# Design review: nanobody variants against NifX

The target was the bacterial nitrogenase molybdenum-iron cofactor biosynthesis protein NifX.

Target sequence: MKIAFATSDNETIDQHFAQANQFAVWEIASDQASFSGLEEIEATDDNVDDKINARLKVLGDCTIIYVTQIGGPAAARLVANKIHPVKSKGEEKIEDVVDKLQQVLKNNPPPWLRRAMNK

Starting nanobody, numbered sequentially along the chain: EVQLVESGGGVVQPGRSLRLSCAASGFTFRYSEMHWVRQAPGKGLEWIGNIDYNGNTKYNPSLKSLVTISRDDSTNTLYLQMNSLRAEDTAIYYCARWRWVRLGGGGLLLYEIYWGKGTLVTVSS

Structure prediction before any mutation:
């Protein structure tokens, strides 16, 4: 499954969804995880809808998006597109989260995550 | 079984105020994160705002001056106060419960949104 991380440095999850200008994208499975790339977001005006649209344009095939914060409009639109935002505790390292996610996938993942793995 | 039932909709004149209610059952309302969302005819969903279990509110910036969300935990009821209604406020109004789950790798994942049936508000002269 594809997972995105809001990051300023490609190392930590440190950005608000609507403020992040780049996202690290990973392909994660129980038996492998690989970095797919750093997706840059086109600059927009301060319009909330335009900010959400710009991010969905490049993240629309992701299952999960890690952020430090997300506003209600963005969260509602992500879930409507079957994309699940995760509020991180802040300053977590992407590679540590990837490793922990792989362990969840190996060890009795919850039913909703199991479905996401098979899509 | 989670049930959310909105009421208080109907036809109102422009400039008037309206208070919507959402009766909740089937979950512990006191610890819930509750939201109001609307859908105008032929449009997508528009988020209005939320209230957390401590009573803290957040609003869509475009609607912030026009709406107030409150909760009464003794009656398991969520409220939406709308002021200075305009024709563009014509929509089906839904209350919703957002369900966050702890993800084993850390963080809180928005797993599911439980929706009410909606109540129609028509603003018409």
């Amino acid at each position: 499954m594809k997972i995105a991380f809001a990051t300023s440095d490609n190392e930590t999850i440190d950005q608000h969804f609507a403020q992040a200008n780049q996202f690290a994208v990973w392909e994660i499975a129980s038996d492998q995880a690989s970095f797919s790339g750093l997706e840059e977001i086109e600059a927009t005006d301060d319009n909330v809808d335009d900010k959400i649209n710009a991010r969905l344009k490049v993240l629309g095939d992701c299952t999960i998006i890690y952020v430090t914060q997300i506003g209600g409009p963005a969260a509602a639109r992500l879930v409507a597109n079957k994309i699940h935002p995760v509020k991180s505790k802040g300053e977590e390292k992407i590679e540590d989260v990837v490793d922990k996610l792989q362990q969840v996938l190996k060890n009795n993942p919850p039913p909703w995550l199991r479905r996401a793995m098979n899509k | 079984e989670v049930q959310l039932v909105e009421s208080g909709g109907g036809v109102v004149q422009p400039g008037r105020s309206l208070r919507l209610s959402c009766a909740a059952s089937g979950f512990t309302f006191r610890y819930s994160e509750m939201h109001w969302v609307r859908q105008a005819p032929g449009k997508g969903l528009e988020w209005i705002g939320n209230i957390d279990y401590n009573g803290n509110t957040k609003y869509n910036p475009s609607l912030k001056s026009l709406v107030t969300i409150s909760r009464d935990d003794s009656t398991n009821t969520l409220y939406l106060q709308m002021n200075s209604l305009r024709a563009e406020d014509t929509a089906i109004y839904y209350c919703a419960r957002w369900r966050w789950v702890r993800l084993g790798g850390g963080g809180l994942l928005l797993y599911e949104i439980y929706w009410g049936k909606g109540t129609l508000v028509t603003v018409s002269s």

All complexes described here were modeled, and the binding outcomes drawn from them are predictions rather than measurements.

## 1. L109Y

The starting design was the first incumbent. L109Y replaced a leucine in its CDR3 loop that lay against target Ile64, His84, Val86 and Trp112. The mutation was predicted to make the nanobody bind far worse. No reliable pose emerged, so the tyrosine's contacts were unknown. Its ring was probably too large for this mostly hydrophobic site.

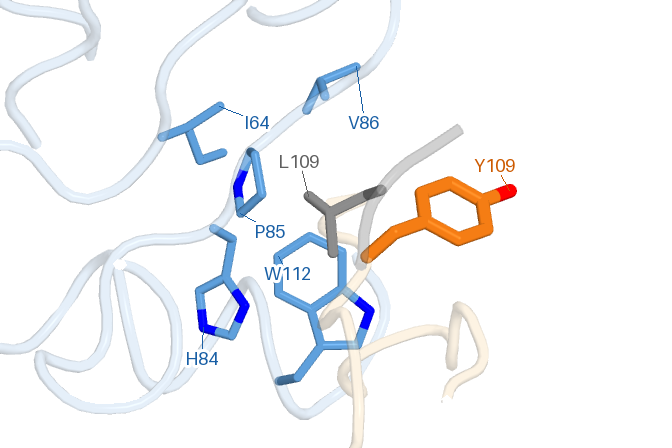
L109Y overlaid on the earlier pose, with the old side chain gray, the new one orange, and target Ile64, His84, Val86 and Trp112 blue. Each close-up shows one of several predicted models, with close polar atoms joined by dashes; the text follows the consensus of the predictions, so the two can differ.

## 2. W100Y and L110P

This variant paired W100Y with L110P. Binder Trp100 had rested on target Lys87, while Leu110 touched target Ala75, Val79 and Pro85 and hydrogen-bonded through its backbone to His84 and Pro85. Against the incumbent, the variant lost heavily on predicted affinity. It could not be placed with confidence. Proline lacks an amide hydrogen and may have disrupted the backbone pairing, but the two mutations were not separated here.

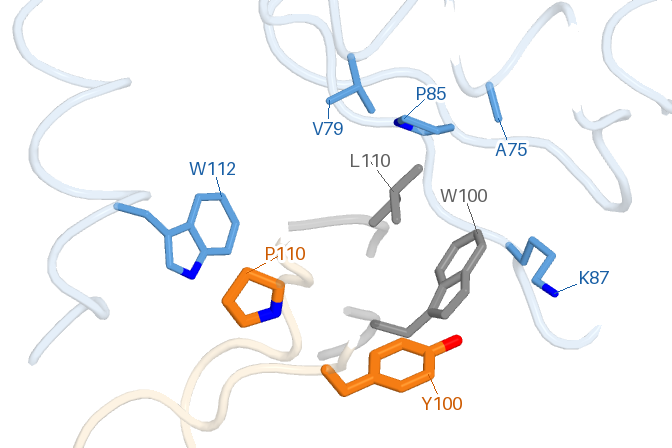
W100Y and L110P overlaid on the earlier pose, near target Ala75, Val79, Pro85 and Lys87.

## 3. L110V

L110V shortened the binder side chain that reached target Ala75, Val79 and Pro85. The resulting nanobody was expected to bind much less avidly than the incumbent. Its pose was uncertain. Valine retains the amide hydrogen and the hydrophobic character, which suggested that leucine's reach and shape also mattered.

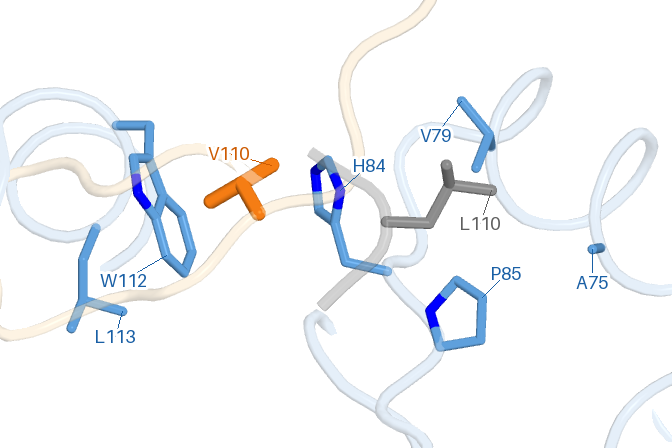
L110V overlaid on the earlier pose, near target Ala75, Val79, His84 and Pro85.

## 4. W100Y

W100Y alone exchanged the binder tryptophan lying on target Lys87 for a smaller aromatic residue. With it introduced, computed affinity fell sharply. The model gave no dependable pose. The broad indole may have covered the lysine's aliphatic stem better than a phenol could.

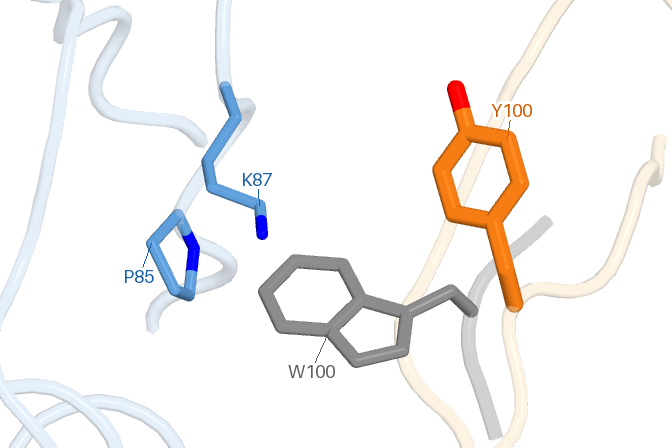
W100Y overlaid on the earlier pose, beside target Pro85 and Lys87.

## 5. L110F

L110F put an aromatic ring where binder Leu110 met target Ala75, Val79 and Pro85. The variant showed far poorer predicted binding. No trustworthy complex was obtained. With both a smaller and a larger hydrophobic residue disfavored, the site appeared to select for shape.

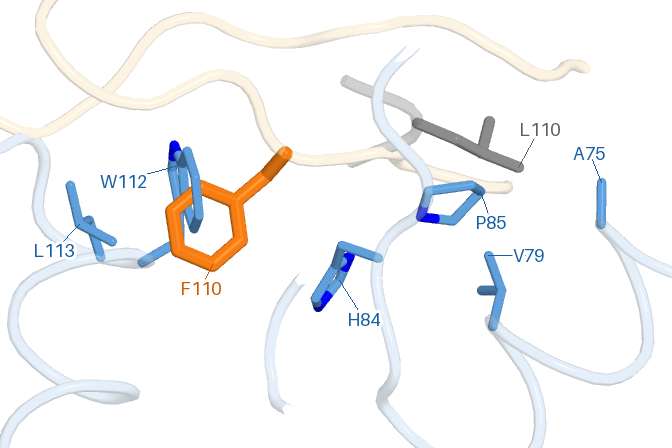
L110F overlaid on the earlier pose, near target Ala75, Val79, His84 and Pro85.

## 6. G104P

G104P replaced a CDR3 glycine that only grazed target Val104. The mutation was predicted to make the nanobody bind better, and this variant became the incumbent. The proline settled against target Val104, and binder Leu103 gained contact with target Tyr66. Added nonpolar surface and a less flexible loop could both have contributed.

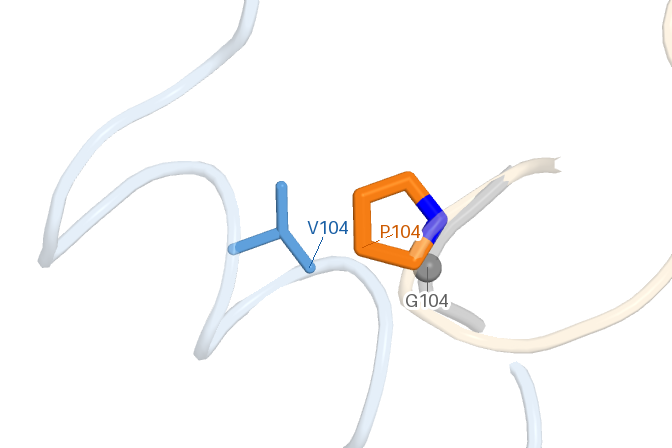
G104P beside target Val104.

## 7. L109I and Y111L

L109I and Y111L were made together. Binder Leu109 had contacted target Ile64, His84, Val86 and Trp112. Binder Tyr111 had leaned on target Trp112 and hydrogen-bonded to Arg115 and, through its backbone, to His84. Against the incumbent, the variant won on predicted affinity, and both mutations were carried forward with G104P.

Ile109 kept the same neighbors. Leu111 retained the Trp112 contact and the backbone bond but gave up Arg115, and binder Leu103 lost target Tyr66. A better aliphatic fit around Trp112 was plausible, although neither mutation could be credited from this comparison alone.

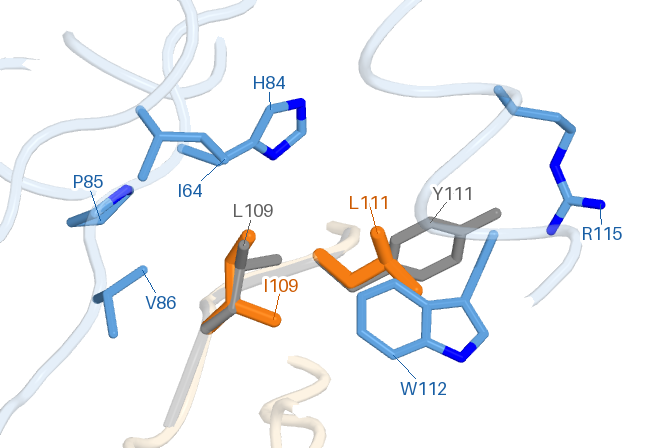
L109I and Y111L among target Ile64, His84, Val86, Trp112 and Arg115.

## 8. L110H

L110H introduced a polar ring at the binder leucine facing target Ala75, Val79 and Pro85. This nanobody was expected to bind far less avidly than the incumbent. It had no well-defined pose. Histidine probably combined an unsuitable shape with the cost of burying polar atoms against nonpolar side chains.

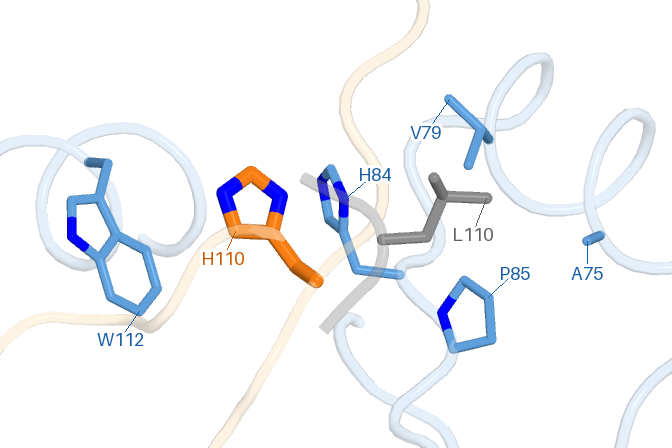
L110H overlaid on the earlier pose, near target Ala75, Val79, His84 and Pro85.

## 9. G106M

G106M added a long side chain at binder Gly106, which had scarcely reached target Val86. With the methionine in place, modeled affinity fell. Met106 lay against target Lys100 and Leu101, and the backbone of binder Gly105 hydrogen-bonded to that lysine, but binder Pro104 lost target Val104. The loop seemed to have shifted to accommodate methionine, at a cost the new contacts did not repay.

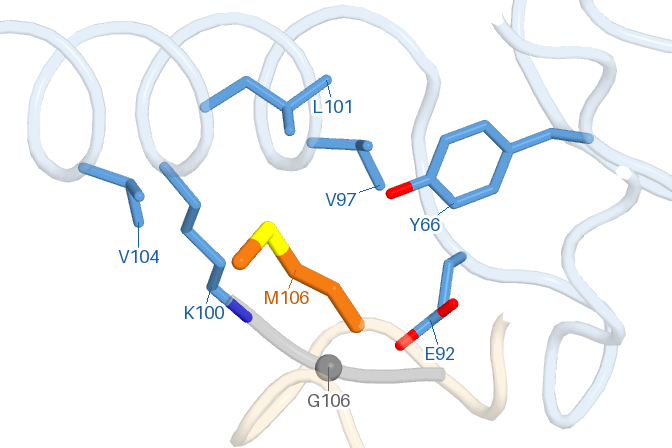
G106M near target Tyr66, Lys100, Leu101 and Val104.

## 10. W98F and L103K

W98F and L103K changed two CDR3 residues. Trp98 had covered target Gly72, Ala75 and Ala76, and Leu103 had touched target Val86 and Trp112. The variant showed much poorer computed binding. Its placement was too uncertain to assign contacts. A charge in the hydrophobic site of Leu103 was a likely liability, but the smaller ring at position 98 could also have contributed.

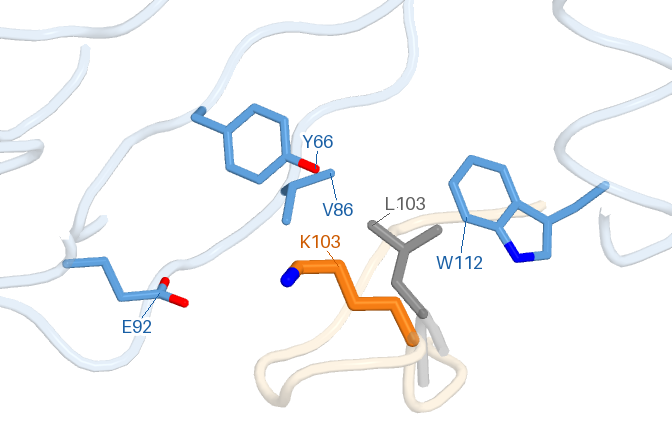
L103K near target Tyr66, Val86, Glu92 and Trp112.

## 11. G107E

G107E placed an acid at binder Gly107, previously in marginal contact with target Val86 and Lys87. The prediction was that it made the nanobody bind worse. Glu107 pressed against target Val86 and Glu92, bringing two negative charges close together. Their repulsion probably outweighed the added packing.

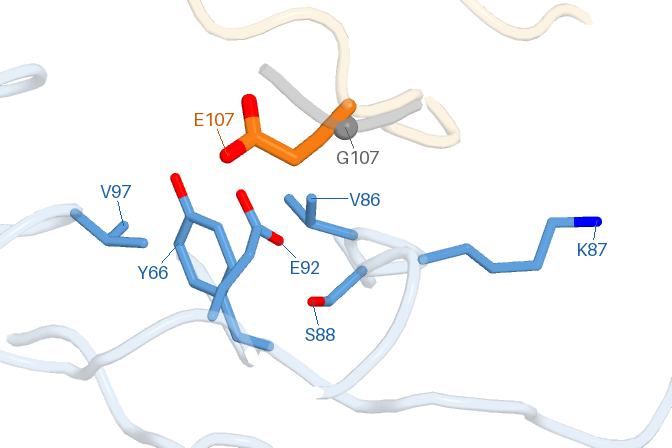
G107E near target Val86, Lys87 and Glu92.

## 12. W100Y and V101A

W100Y and V101A reduced two binder side chains, Trp100 on target Lys87 and Val101 on target Trp112. The variant lost to the incumbent on predicted affinity. Tyr100 and Ala101 each kept the same partner, so the contacts did not explain the decline. Either smaller residue may have buried less surface.

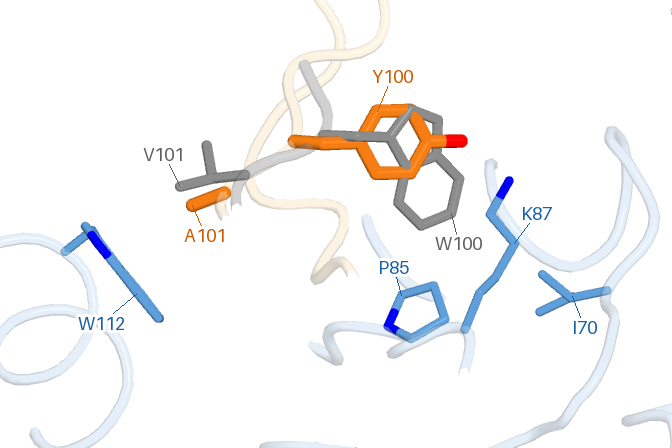
W100Y and V101A with target Ile70, Pro85, Lys87 and Trp112.

## 13. L111Y

L111Y restored the original tyrosine where binder Leu111 touched target Trp112 and bonded through its backbone to His84. The reverted nanobody was expected to bind less avidly than the incumbent. Tyr111 stayed on Trp112 and regained the hydrogen bond to target Arg115, but lost the one to His84. Leucine was thus preferred alongside Ile109, perhaps because it let the backbone sit more favorably. The separate value of L109I remained unknown.

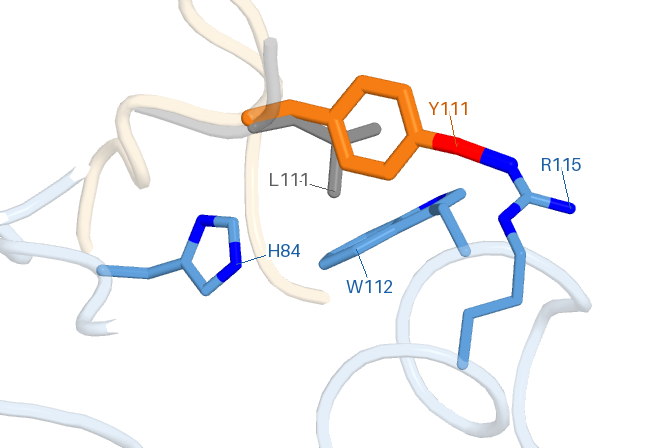
L111Y with target His84, Trp112 and Arg115.

## 14. W98Y

W98Y replaced the binder tryptophan spanning the helical target residues Gly72, Ala75 and Ala76. With tyrosine introduced, predicted affinity rose, and the variant became the incumbent. Tyr98 packed against Gly72 alone but also hydrogen-bonded to its backbone. Glycine leaves the main chain accessible, and a polar bond there was apparently worth more than the indole's wider coverage.

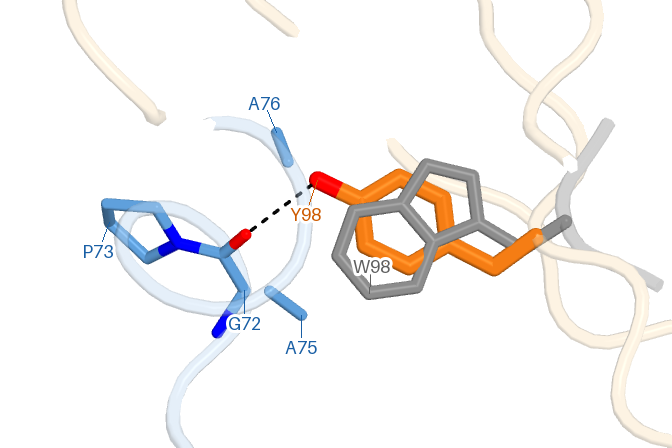
W98Y beside target Gly72, Pro73, Ala75 and Ala76.

## 15. W100Y

W100Y was made in the incumbent carrying Tyr98, where binder Trp100 still rested on target Lys87. The variant showed poorer modeled binding. Tyr100 kept that contact and binder Glu33 formed a salt bridge with Lys87, while binder Pro104 lost target Pro110. The penalty was milder than in the starting design, possibly because the rest of the interface had improved, but both comparisons favored the larger ring.

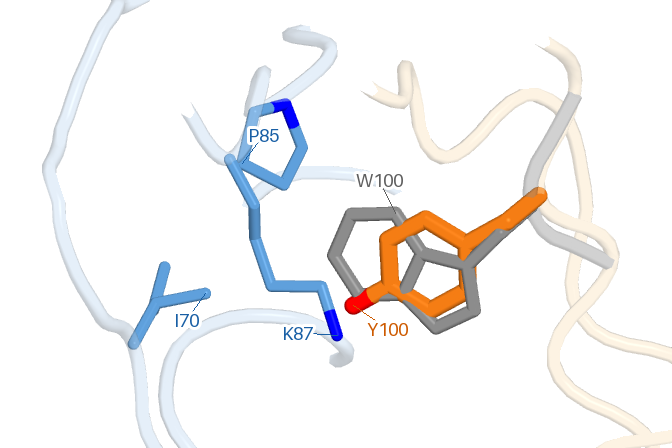
W100Y beside target Ile70, Pro85 and Lys87.

## 16. Y98F

Y98F removed the hydroxyl from binder Tyr98, which touched target Gly72 and hydrogen-bonded to its backbone. The mutation was predicted to make the nanobody bind worse. Phe98 remained against Gly72 without the bond, and binder Pro104 picked up target Trp112. Since the side chains differed only by the hydroxyl, this supported the hydrogen bond as the source of tyrosine's advantage.

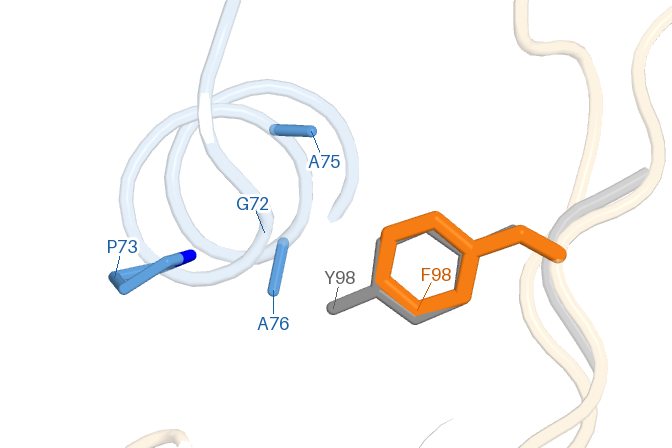
Y98F beside target Gly72, Pro73, Ala75 and Ala76.

## 17. G105R

G105R put arginine at binder Gly105, which had only brushed target Lys100 and Val104. Against the incumbent, the variant lost on computed affinity. Arg105 lay along target Lys100, while binder Pro104 came away from target Val104 and Pro110. As with G106M, replacing a glycine seemed to displace the proline, and the nearby positive lysine may have added to the cost.

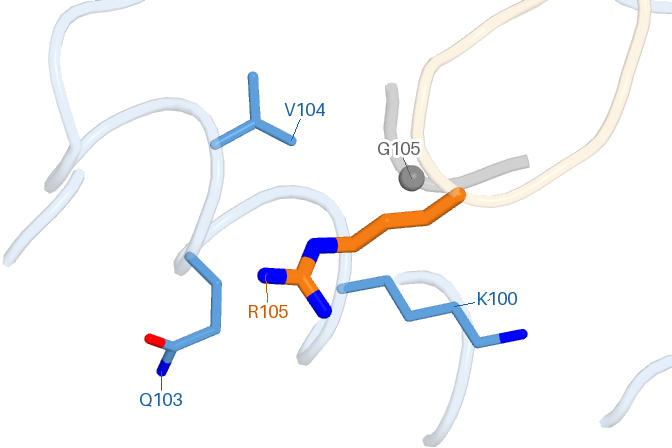
G105R near target Lys100, Gln103 and Val104.

## 18. I109T

I109T substituted a smaller, polar residue for the binder isoleucine seated among target Ile64, His84, Val86 and Trp112. This nanobody was expected to bind far less avidly than the incumbent. Thr109 hydrogen-bonded to the backbone of target Pro85 but kept only Trp112 as a packing partner. Binder Trp47 also lost target Gly72, and binder Leu110 lost its backbone bond to His84. Underfilling this hydrophobic site probably loosened the wider interface.

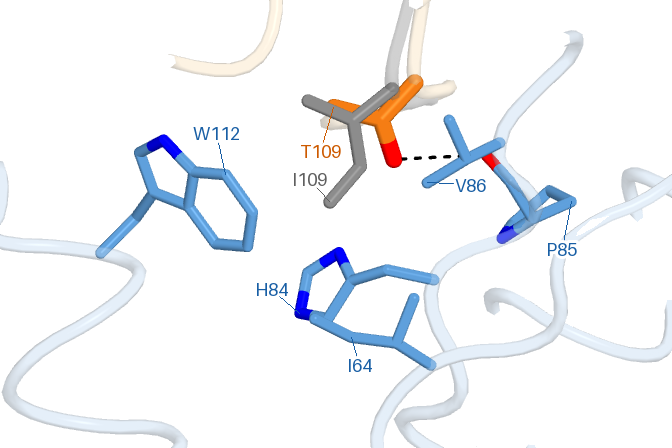
I109T among target Ile64, His84, Pro85, Val86 and Trp112.

## The best design and what NifX favors

Variant 14 ranked highest. It carried W98Y, G104P, L109I and Y111L, had a confidently modeled interface, and was predicted to bind far better than the starting design.

Its sequence: EVQLVESGGGVVQPGRSLRLSCAASGFTFRYSEMHWVRQAPGKGLEWIGNIDYNGNTKYNPSLKSLVTISRDDSTNTLYLQMNSLRAEDTAIYYCARYRWVRLPGGGLILLEIYWGKGTLVTVSS

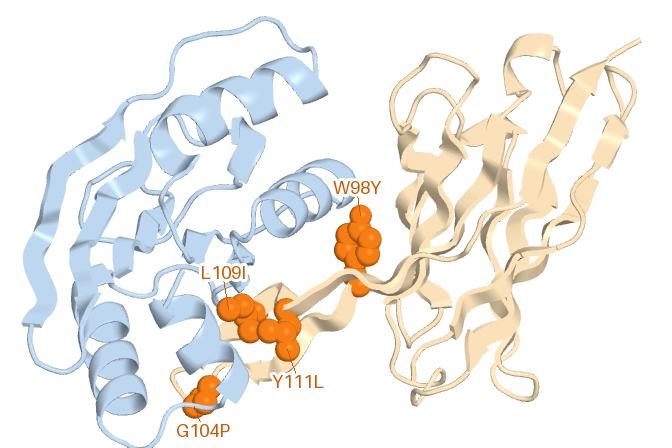
The whole final complex, with the target pale blue, the binder pale orange and the side chains that differ from the start as orange spheres.

The predictions favored an interface built on binder residues 108 to 111, whose backbone hydrogen-bonded to the target strand at His84, Pro85 and Lys87. This stretch called for closely fitting aliphatic side chains. Position 109 accepted isoleucine or leucine, but neither tyrosine nor threonine. Leucine far outranked every alternative tried at 110, and it was preferred to tyrosine at 111.

Around that core, the models favored binder Tyr98 for its bond to target Gly72, Trp100 over target Lys87, and Pro104 against target Val104 and Pro110. Binder Leu103 added hydrophobic contact with target Val86 and Trp112, although it was never changed alone. Framework Trp47, on target Gly72 and Pro73, and CDR3 Ile113, on target Ala76 and Val79, were not varied.

The predictions argued against aromatic or polar side chains at binder positions 109 and 110, negative charge beside target Glu92, and long side chains in place of binder glycines 105 to 107. Several variants gained a hydrogen bond or salt bridge and still ranked lower, so preserving the strand pairing and its surrounding packing appeared to matter more than adding contacts.